The target is a bacterial Roadblock/LAMTOR2 domain-containing protein.

Target sequence: MNLNAVLKEMVDDIDDGLAGIIISRDGIAVQNYIKSERFSDTESFAVEYSMIVDCIKKSSDSLNIGSIDEVVISASNFTTLIRLINQDYFILLVIGSDALAGRAKFILKNTADRIAKEF

Starting minibinder: SEEEAKEVVNKFIKIMEERLERGEELTDEQIKDLLPALAALLRGPPEIKKQGKILIQKLKEFTEKLRKIKQ

Here is the predicted structure of the unmutated complex.
């Protein structure tokens, strides 16, 4: 499976899709597709969001609310969607702040399901 | 400071070298320490951020070397 091509298909299928990144929990971007010049510094995003995912996992364990499937961060410049693949990997999807998050969530889930066996 | 940043980078390089000698991944506690250190470096001014990028490259090299040992 060509992971770059899968990420490209995902991002290109979303209006105002900006980037898709597969990240390991140690902060390494394993594969990425960056569509927009508005999005840069993939390495910083990988590290920062690995910390956020780790924090959310620990809080969820403490509160006994079950496994985390996805996180959505709506901010003024970007909307960021995170879908966990397994304990060690997640997909980061960045879209414009005005883009339709519902469709992006659906596409992200389907993409994560397609690539899950690779991890 | 840049000096402190270099010390942080060298600390984690040494940890990775020790784990590599045993053919072992970083422990969960080592990752827990590594991520905030990387984030702090990458948030810094250019000379500090450069040290963060060096550490990321070393982490990538460590992962690749470890994969080869486990084959």
């Amino acid at each position: 499976m060509n992971l770059n091509a899968v990420l490209k298909e995902m991002v290109d299928d979303i209006d105002d899709g900006l980037a898709g990144i597969i990240i390991s929990r140690d902060g390494i971007a394993v594969q990425n597709y960056i569509k927009s010049e508005r999005f840069s510094d993939t390495e910083s995003f990988a590290v920062e969001y690995s910390m956020i995912v780790d924090c959310i996992k620990k809080s969820s364990d403490s509160l006994n609310i079950g496994s985390i499937d996805e996180v959505v961060i709506s901010a003024s410049n970007f909307t960021t969607l995170i879908r966990l693949i397994n304990q060690d990997y997640f997909i980061l999807l960045v879209i414009g702040s005005d883009a339709l998050a519902g469709r992006a969530k659906f596409i992200l889930k389907n993409t994560a399901d397609r690539i899950a066996k690779e991890f | 400071s840049e000096e402190e940043a270099k010390e942080v980078v060298n600390k984690f390089i040494k940890i990775m070298e020790e784990r590599l000698e045993r053919g072992e991944e970083l422990t969960d506690e080592q990752i827990k320490d590594l991520l905030p250190a990387l984030a702090a470096l990458l948030r810094g001014p250019p000379e500090i951020k450069k040290q963060g990028k060096i550490l990321i490259q070393k982490l990538k090299e460590f992962t690749e070397k470890l994969r080869k040992i486990k084959q």

All structures and binding changes described here are computed predictions, not measurements.

## Round 1: L59M+I69L

Both substitutions lie in the binder's third helix, where L59 rests against target I28 and I69 has no lasting contact with the target. Carrying L59M+I69L, the design is predicted to bind more strongly than the starting sequence, and it becomes the baseline on which further substitutions are made.

M59 still rests against target I28, and L69 stays off the interface. The contacts do not explain the gain, and neither substitution can take sole credit.

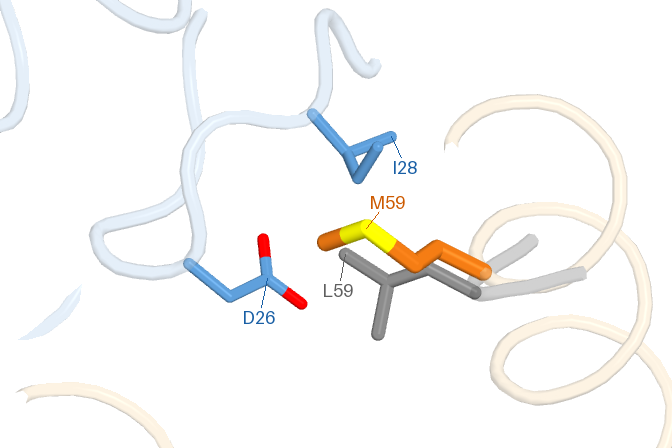
L59M beside target D26 and I28, with the old side chain gray, the new one orange and target residues blue. Here and below, any dashes link polar atoms that lie close in one sampled model; a bond that most other predictions lack is treated as absent in the text.

## Round 2: T63K

Binder T63, in helix 3, only grazes D26 in a target loop. Relative to the baseline, T63K makes the design a better predicted binder, and it is kept.

K63 lies against target D26 and I28 and forms a salt bridge with D26. Lysine probably supplies both the reach and the positive charge that threonine lacks.

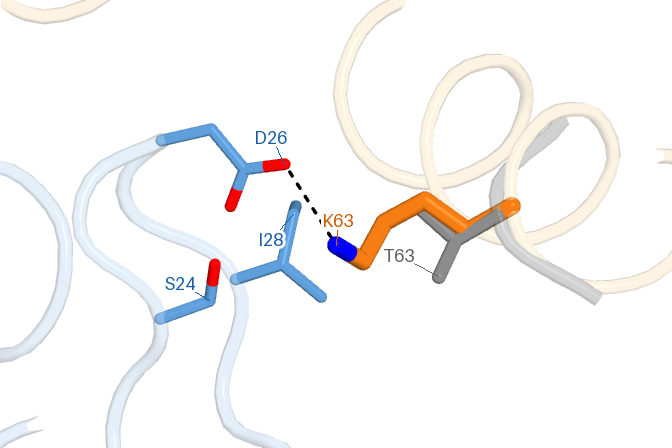
T63K with target S24, D26 and I28.

## Round 3: K32P+R43D+I56F

In binder helix 2, K32 sits near the like charge of target K58, while R43 forms a salt bridge with target E48. In helix 3, I56 leans on target E43. After K32P+R43D+I56F, the binder is expected to hold the target far more loosely, and the baseline stands.

The variant cannot be placed reliably on the target. Aspartate could repel target E48, proline could distort the helix, and phenylalanine could crowd its site, but this round cannot separate those effects.

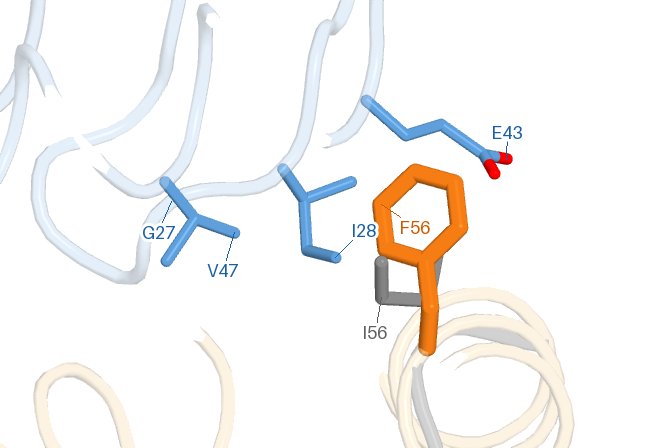
I56F overlaid on the baseline pose, with target G27, I28, E43 and V47.

## Round 4: R43H+K60T

Binder R43 pairs with target E48, while binder K60 covers target I28 and bridges to target E43. Following R43H+K60T, the complex shows greatly impaired predicted binding, and the pair is discarded.

H43 hydrogen-bonds to target E48, T60 scarcely reaches target I28, and several other contacts shift. Replacing long cations with shorter, largely neutral side chains probably suits this acidic surface poorly.

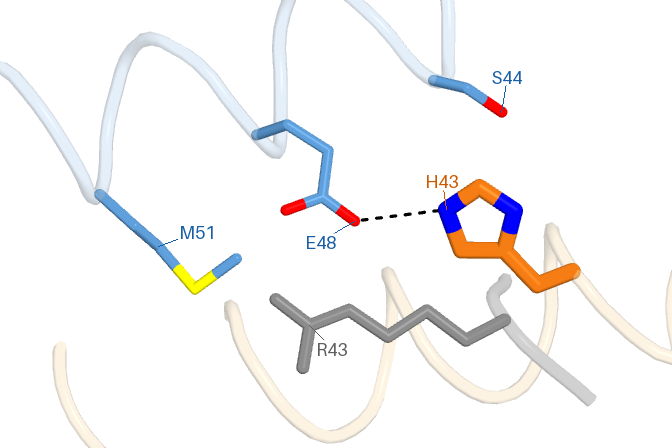
R43H with target S44, E48 and M51.

## Round 5: Q51R

Binder Q51, in helix 3, makes no persistent target contact. Carrying Q51R, the design is predicted to bind much like the baseline, which is retained.

Arginine also finds no partner, suggesting that added positive charge does little by itself away from the interface.

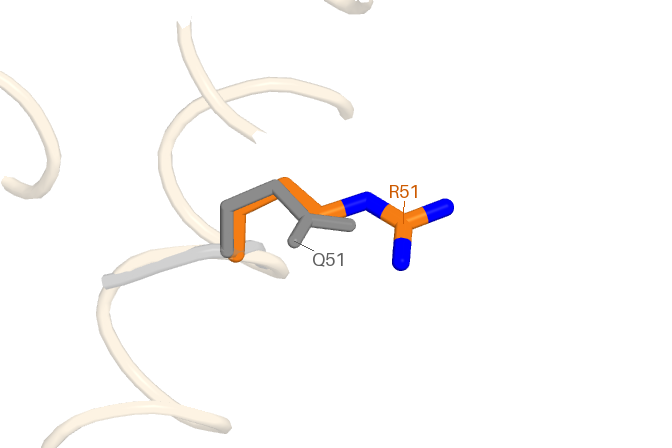
Q51R, with no target residue near enough to draw.

## Round 6: K32N+K53G

Binder K32 lies near target K58, and binder K53, in helix 3, forms salt bridges with target D41 and E43. Relative to the baseline, K32N+K53G gives a roughly equivalent predicted binder and is not adopted.

N32 hydrogen-bonds to target K58, whereas G53 loses contact. Relief of charge repulsion may offset the lost bridges, or neither position may matter much.

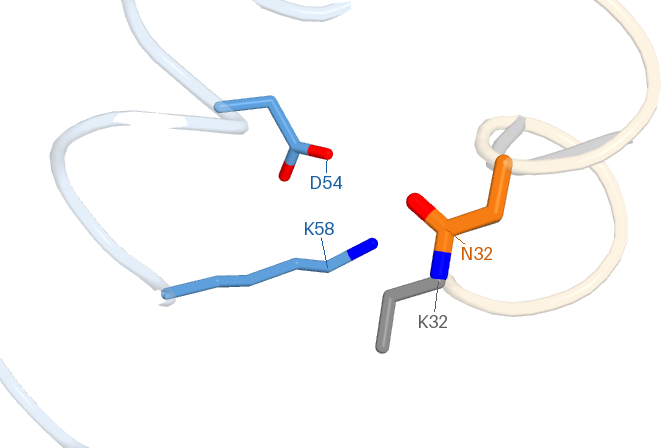
K32N with target D54 and K58.

## Round 7: R43N+K53S

Both original binder residues engage acids: R43 meets target E48, and K53 meets target D41 and E43. After R43N+K53S, the modelled hold on the target is far looser, so the baseline remains.

No dependable bound arrangement emerges. Because removing binder K53 is tolerated in round 6, albeit alongside K32N, the loss of R43 is the likelier cause.

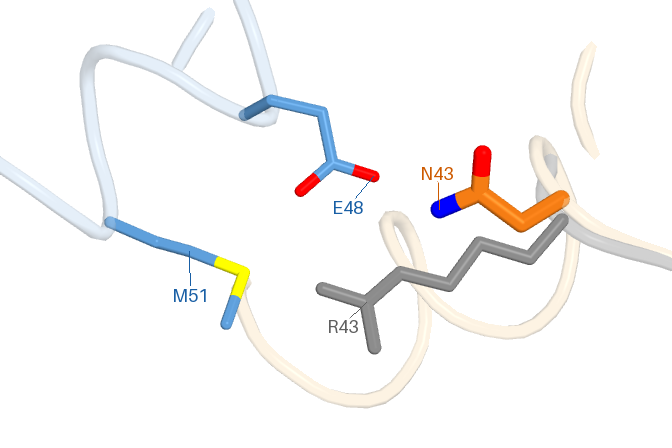
R43N overlaid on the baseline pose, with target E48 and M51.

## Round 8: P36Q+Q51R+M59L

Binder P36, in helix 2, brushes target M51. Binder Q51 has no steady partner, and binder M59 lies against target D26 and I28. Following P36Q+Q51R+M59L, the complex shows improved predicted binding, and this variant becomes the baseline.

The substituted positions keep much the same contacts. Elsewhere in the binder, I31 gains target R25, L35 gains target V47, and K63 trades its contact with target I28 for a hydrogen bond to target S24. Binder K53 loses its bridge to target D41. Replacing proline may let helix 2 settle differently, although that substitution is never tested alone.

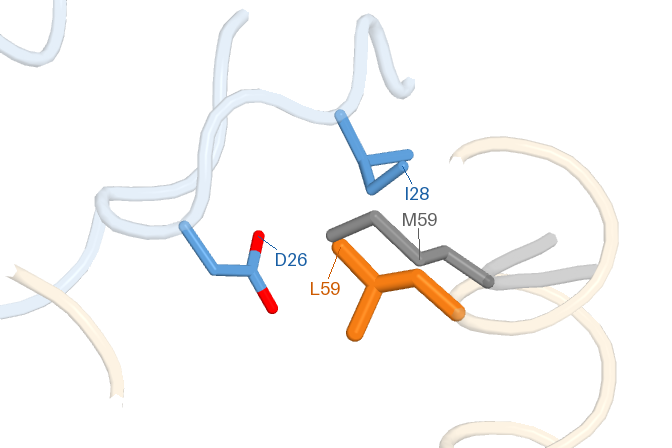
M59L with target D26 and I28.

## Round 9: I31Y+L42V+K53N

In binder helix 2, I31 sits against target R25 and D26, and L42 against target V47. Binder K53 now only skims target E43. Carrying I31Y+L42V+K53N, the design is predicted to be a much weaker binder and is set aside.

Each new residue keeps the same partners. However, binder L35 loses target V47, binder K63 loses its bond to target S24, and binder K32 approaches the like charge of target K58. A bulkier side chain at 31 and a shorter one at 42 may shift how the helix sits.

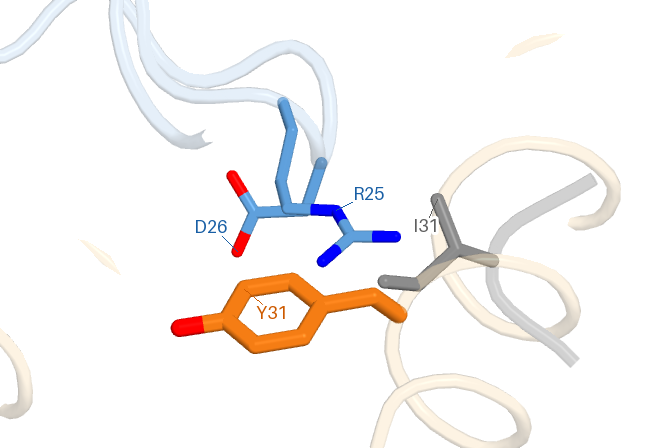
I31Y with target R25 and D26.

## Round 10: L38T

Binder L38, in helix 2, touches V47 on a target helix. Relative to the baseline, L38T leaves predicted binding about the same and is not carried forward.

T38 still touches target V47. Its methyl group may provide enough nonpolar contact at this position.

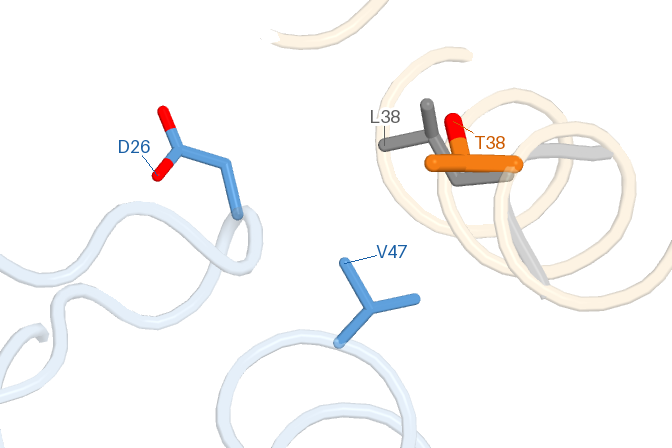
L38T with target D26 and V47.

## Round 11: I31Q+L35F

Binder I31 meets target R25 and D26, while binder L35, a turn along helix 2, nestles among target D26, V47, S50 and M51. After I31Q+L35F, the binder's computed grip is far looser, and the baseline is kept.

Q31 retains only a glancing contact with target D26, and F35 exchanges target V47 for G27. The salt bridge from binder D28 to target R25 is among the other losses. Polar glutamine may pack poorly, or the rigid ring may displace the target loop.

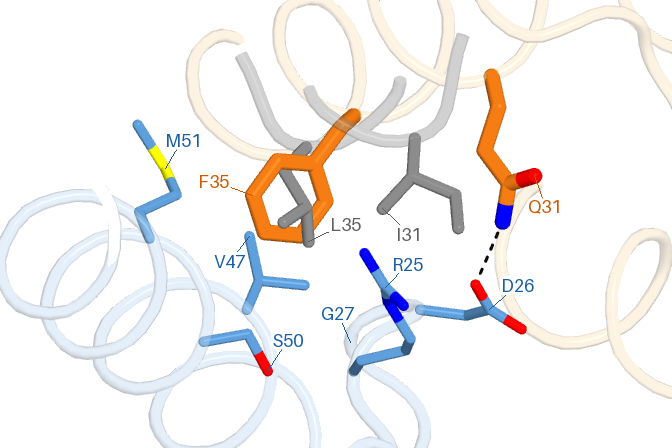
I31Q+L35F with target R25, D26, G27, V47, S50 and M51.

## Round 12: L42F+L59M

Binder L42 contacts target V47, and binder L59 contacts target D26 and I28. Following L42F+L59M, the complex shows essentially unchanged predicted binding, so neither substitution is kept.

F42 spreads across target E43, S44 and V47, while M59 keeps the same partners. Binder K49 gains a hydrogen bond to target S44, but binder I31, L35 and I56 each lose some packing. These gains and losses may cancel.

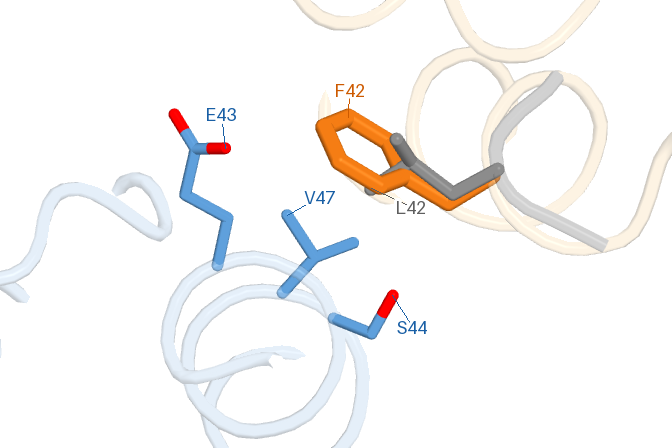
L42F with target E43, S44 and V47.

## Round 13: L38Q+R43H+K63R

On the binder, L38 touches target V47, R43 pairs with target E48, and K63 engages target S24 and D26. Carrying L38Q+R43H+K63R, the design is expected to bind far more weakly and is dropped.

Its placement is too uncertain to assign contacts. R43H, shared with round 4, is a plausible cause, so the result says little about whether arginine could serve at binder position 63.

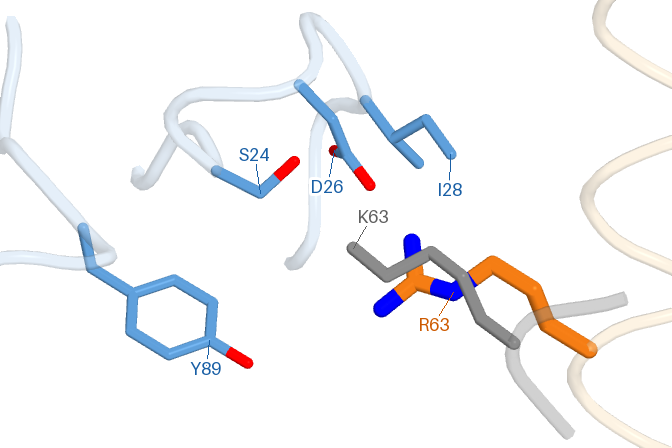
K63R with target S24, D26, I28 and Y89.

## Round 14: K63L

Binder K63 lies along target D26, pairs with its charge and hydrogen-bonds to target S24. Relative to the baseline, K63L makes the design a much poorer predicted binder, and lysine stays.

L63 still touches target D26 but makes no polar interactions, and binder I31 and L35 lose packing. Nonpolar contact appears insufficient here, and lysine's charged tip may also help keep the target loop aligned with binder helix 2.

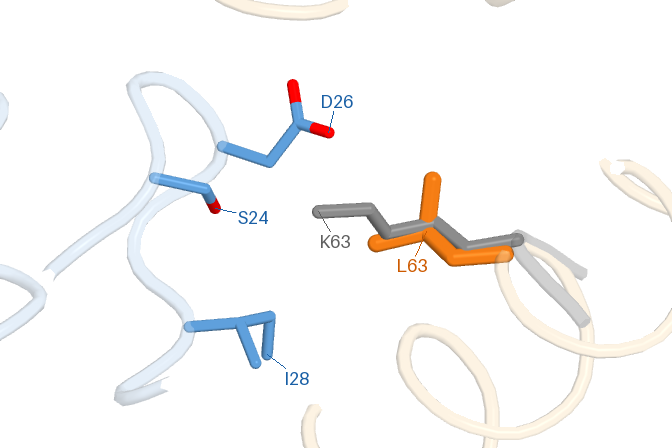
K63L with target S24, D26 and I28.

## Round 15: R43G

This substitution alone removes the binder side chain that bridges to target E48. After R43G, the binder is predicted to hold on far more loosely, and the baseline is unchanged.

No trustworthy pose remains. The result isolates binder position 43 as important, although glycine can weaken a helix as well as remove a charge. The earlier losses with other replacements suggest that the salt bridge itself matters.

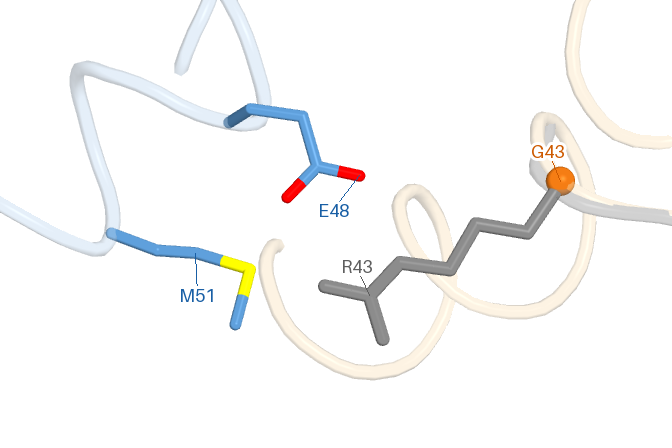
R43G overlaid on the baseline pose, with target E48 and M51.

## Round 16: L35M+R43A+I56R

Binder L35 sits among target D26, V47, S50 and M51, binder R43 bridges to target E48, and binder I56 rests on target E43. Following L35M+R43A+I56R, modelled binding is severely impaired, and the set is rejected.

The new contacts cannot be read with confidence. Alanine favors helices, so the loss fits a need for arginine's side chain at binder position 43, though either companion substitution could contribute.

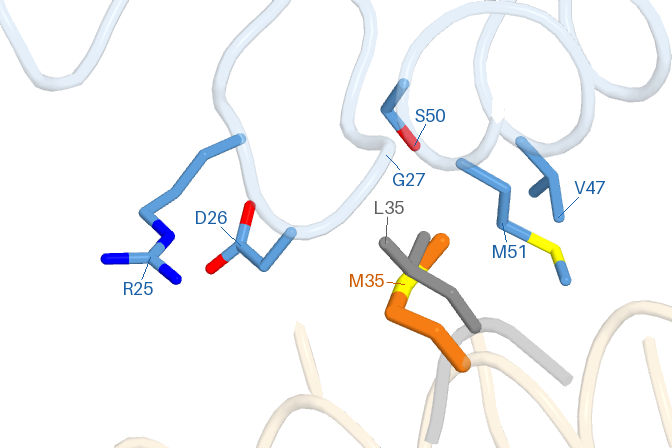
L35M with target R25, D26, G27, V47, S50 and M51.

## Round 17: K63H

Binder K63 supplies the salt bridge to target D26 and the hydrogen bond to target S24. Carrying K63H, the design is a weaker predicted binder than the baseline, which stands.

H63 touches and hydrogen-bonds to target D26, without the salt bridge or the bond to target S24. This partial polar match may explain why mostly neutral histidine costs less than leucine does.

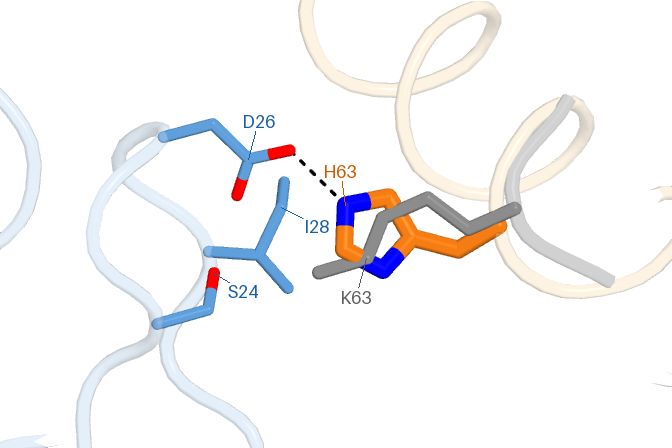
K63H with target S24, D26 and I28.

## Round 18: R43L+K60E

Binder R43 pairs with target E48, and binder K60 lies against target I28. Relative to the baseline, R43L+K60E yields a far poorer predicted binder and is not retained.

The bound geometry is unresolved. Leucine cannot form the salt bridge, and glutamate at binder position 60 may add repulsion near target E43.

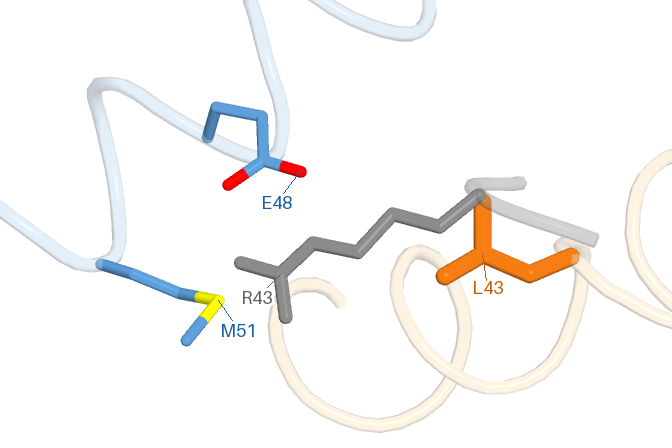
R43L overlaid on the baseline pose, with target E48 and M51.

## What the predictions favor

The best design is the baseline from round 8, which is predicted to bind far better than the start. It carries P36Q+Q51R+T63K+I69L, with position 59 restored to leucine.

Final sequence: SEEEAKEVVNKFIKIMEERLERGEELTDEQIKDLLQALAALLRGPPEIKKRGKILIQKLKEFKEKLRKLKQ

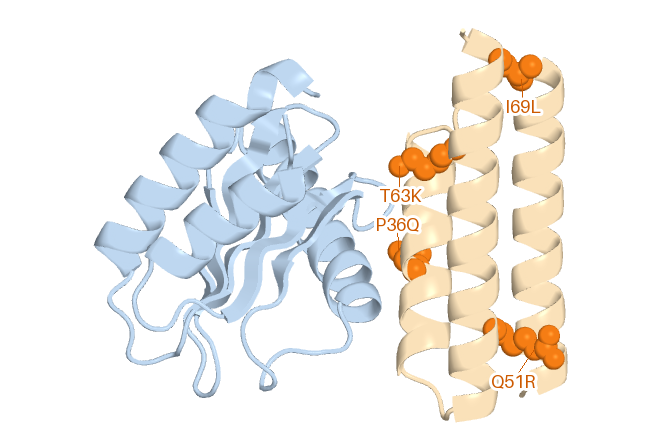
The final complex, with the target pale blue, the binder pale orange and side chains that differ from the start as orange spheres.

The predictions favor long cations placed at particular target acids: arginine at binder position 43 for target E48, and lysine at binder position 63 for target D26 and S24. Binder D28 and K49 also bridge to target R25 and D41, respectively, but their importance is untested.

The rest of the interface is largely packing. Binder I31, L35, L38, A39 and L42 cover the target's R25–D26 loop segment and its helical face around V47 and M51. Binder I56 rests on target E43, and binder L59 and K60 on target I28. Aliphatic side chains remain the safest choice at binder positions 31 and 35, and lysine at 60, although that evidence comes from combined substitutions. There is more latitude for threonine at 38 and, in the combinations tried, for phenylalanine at 42, methionine at 59 and loss of lysine at 53.

Above all, the predictions favor keeping binder R43 and avoiding neutral side chains at binder position 63.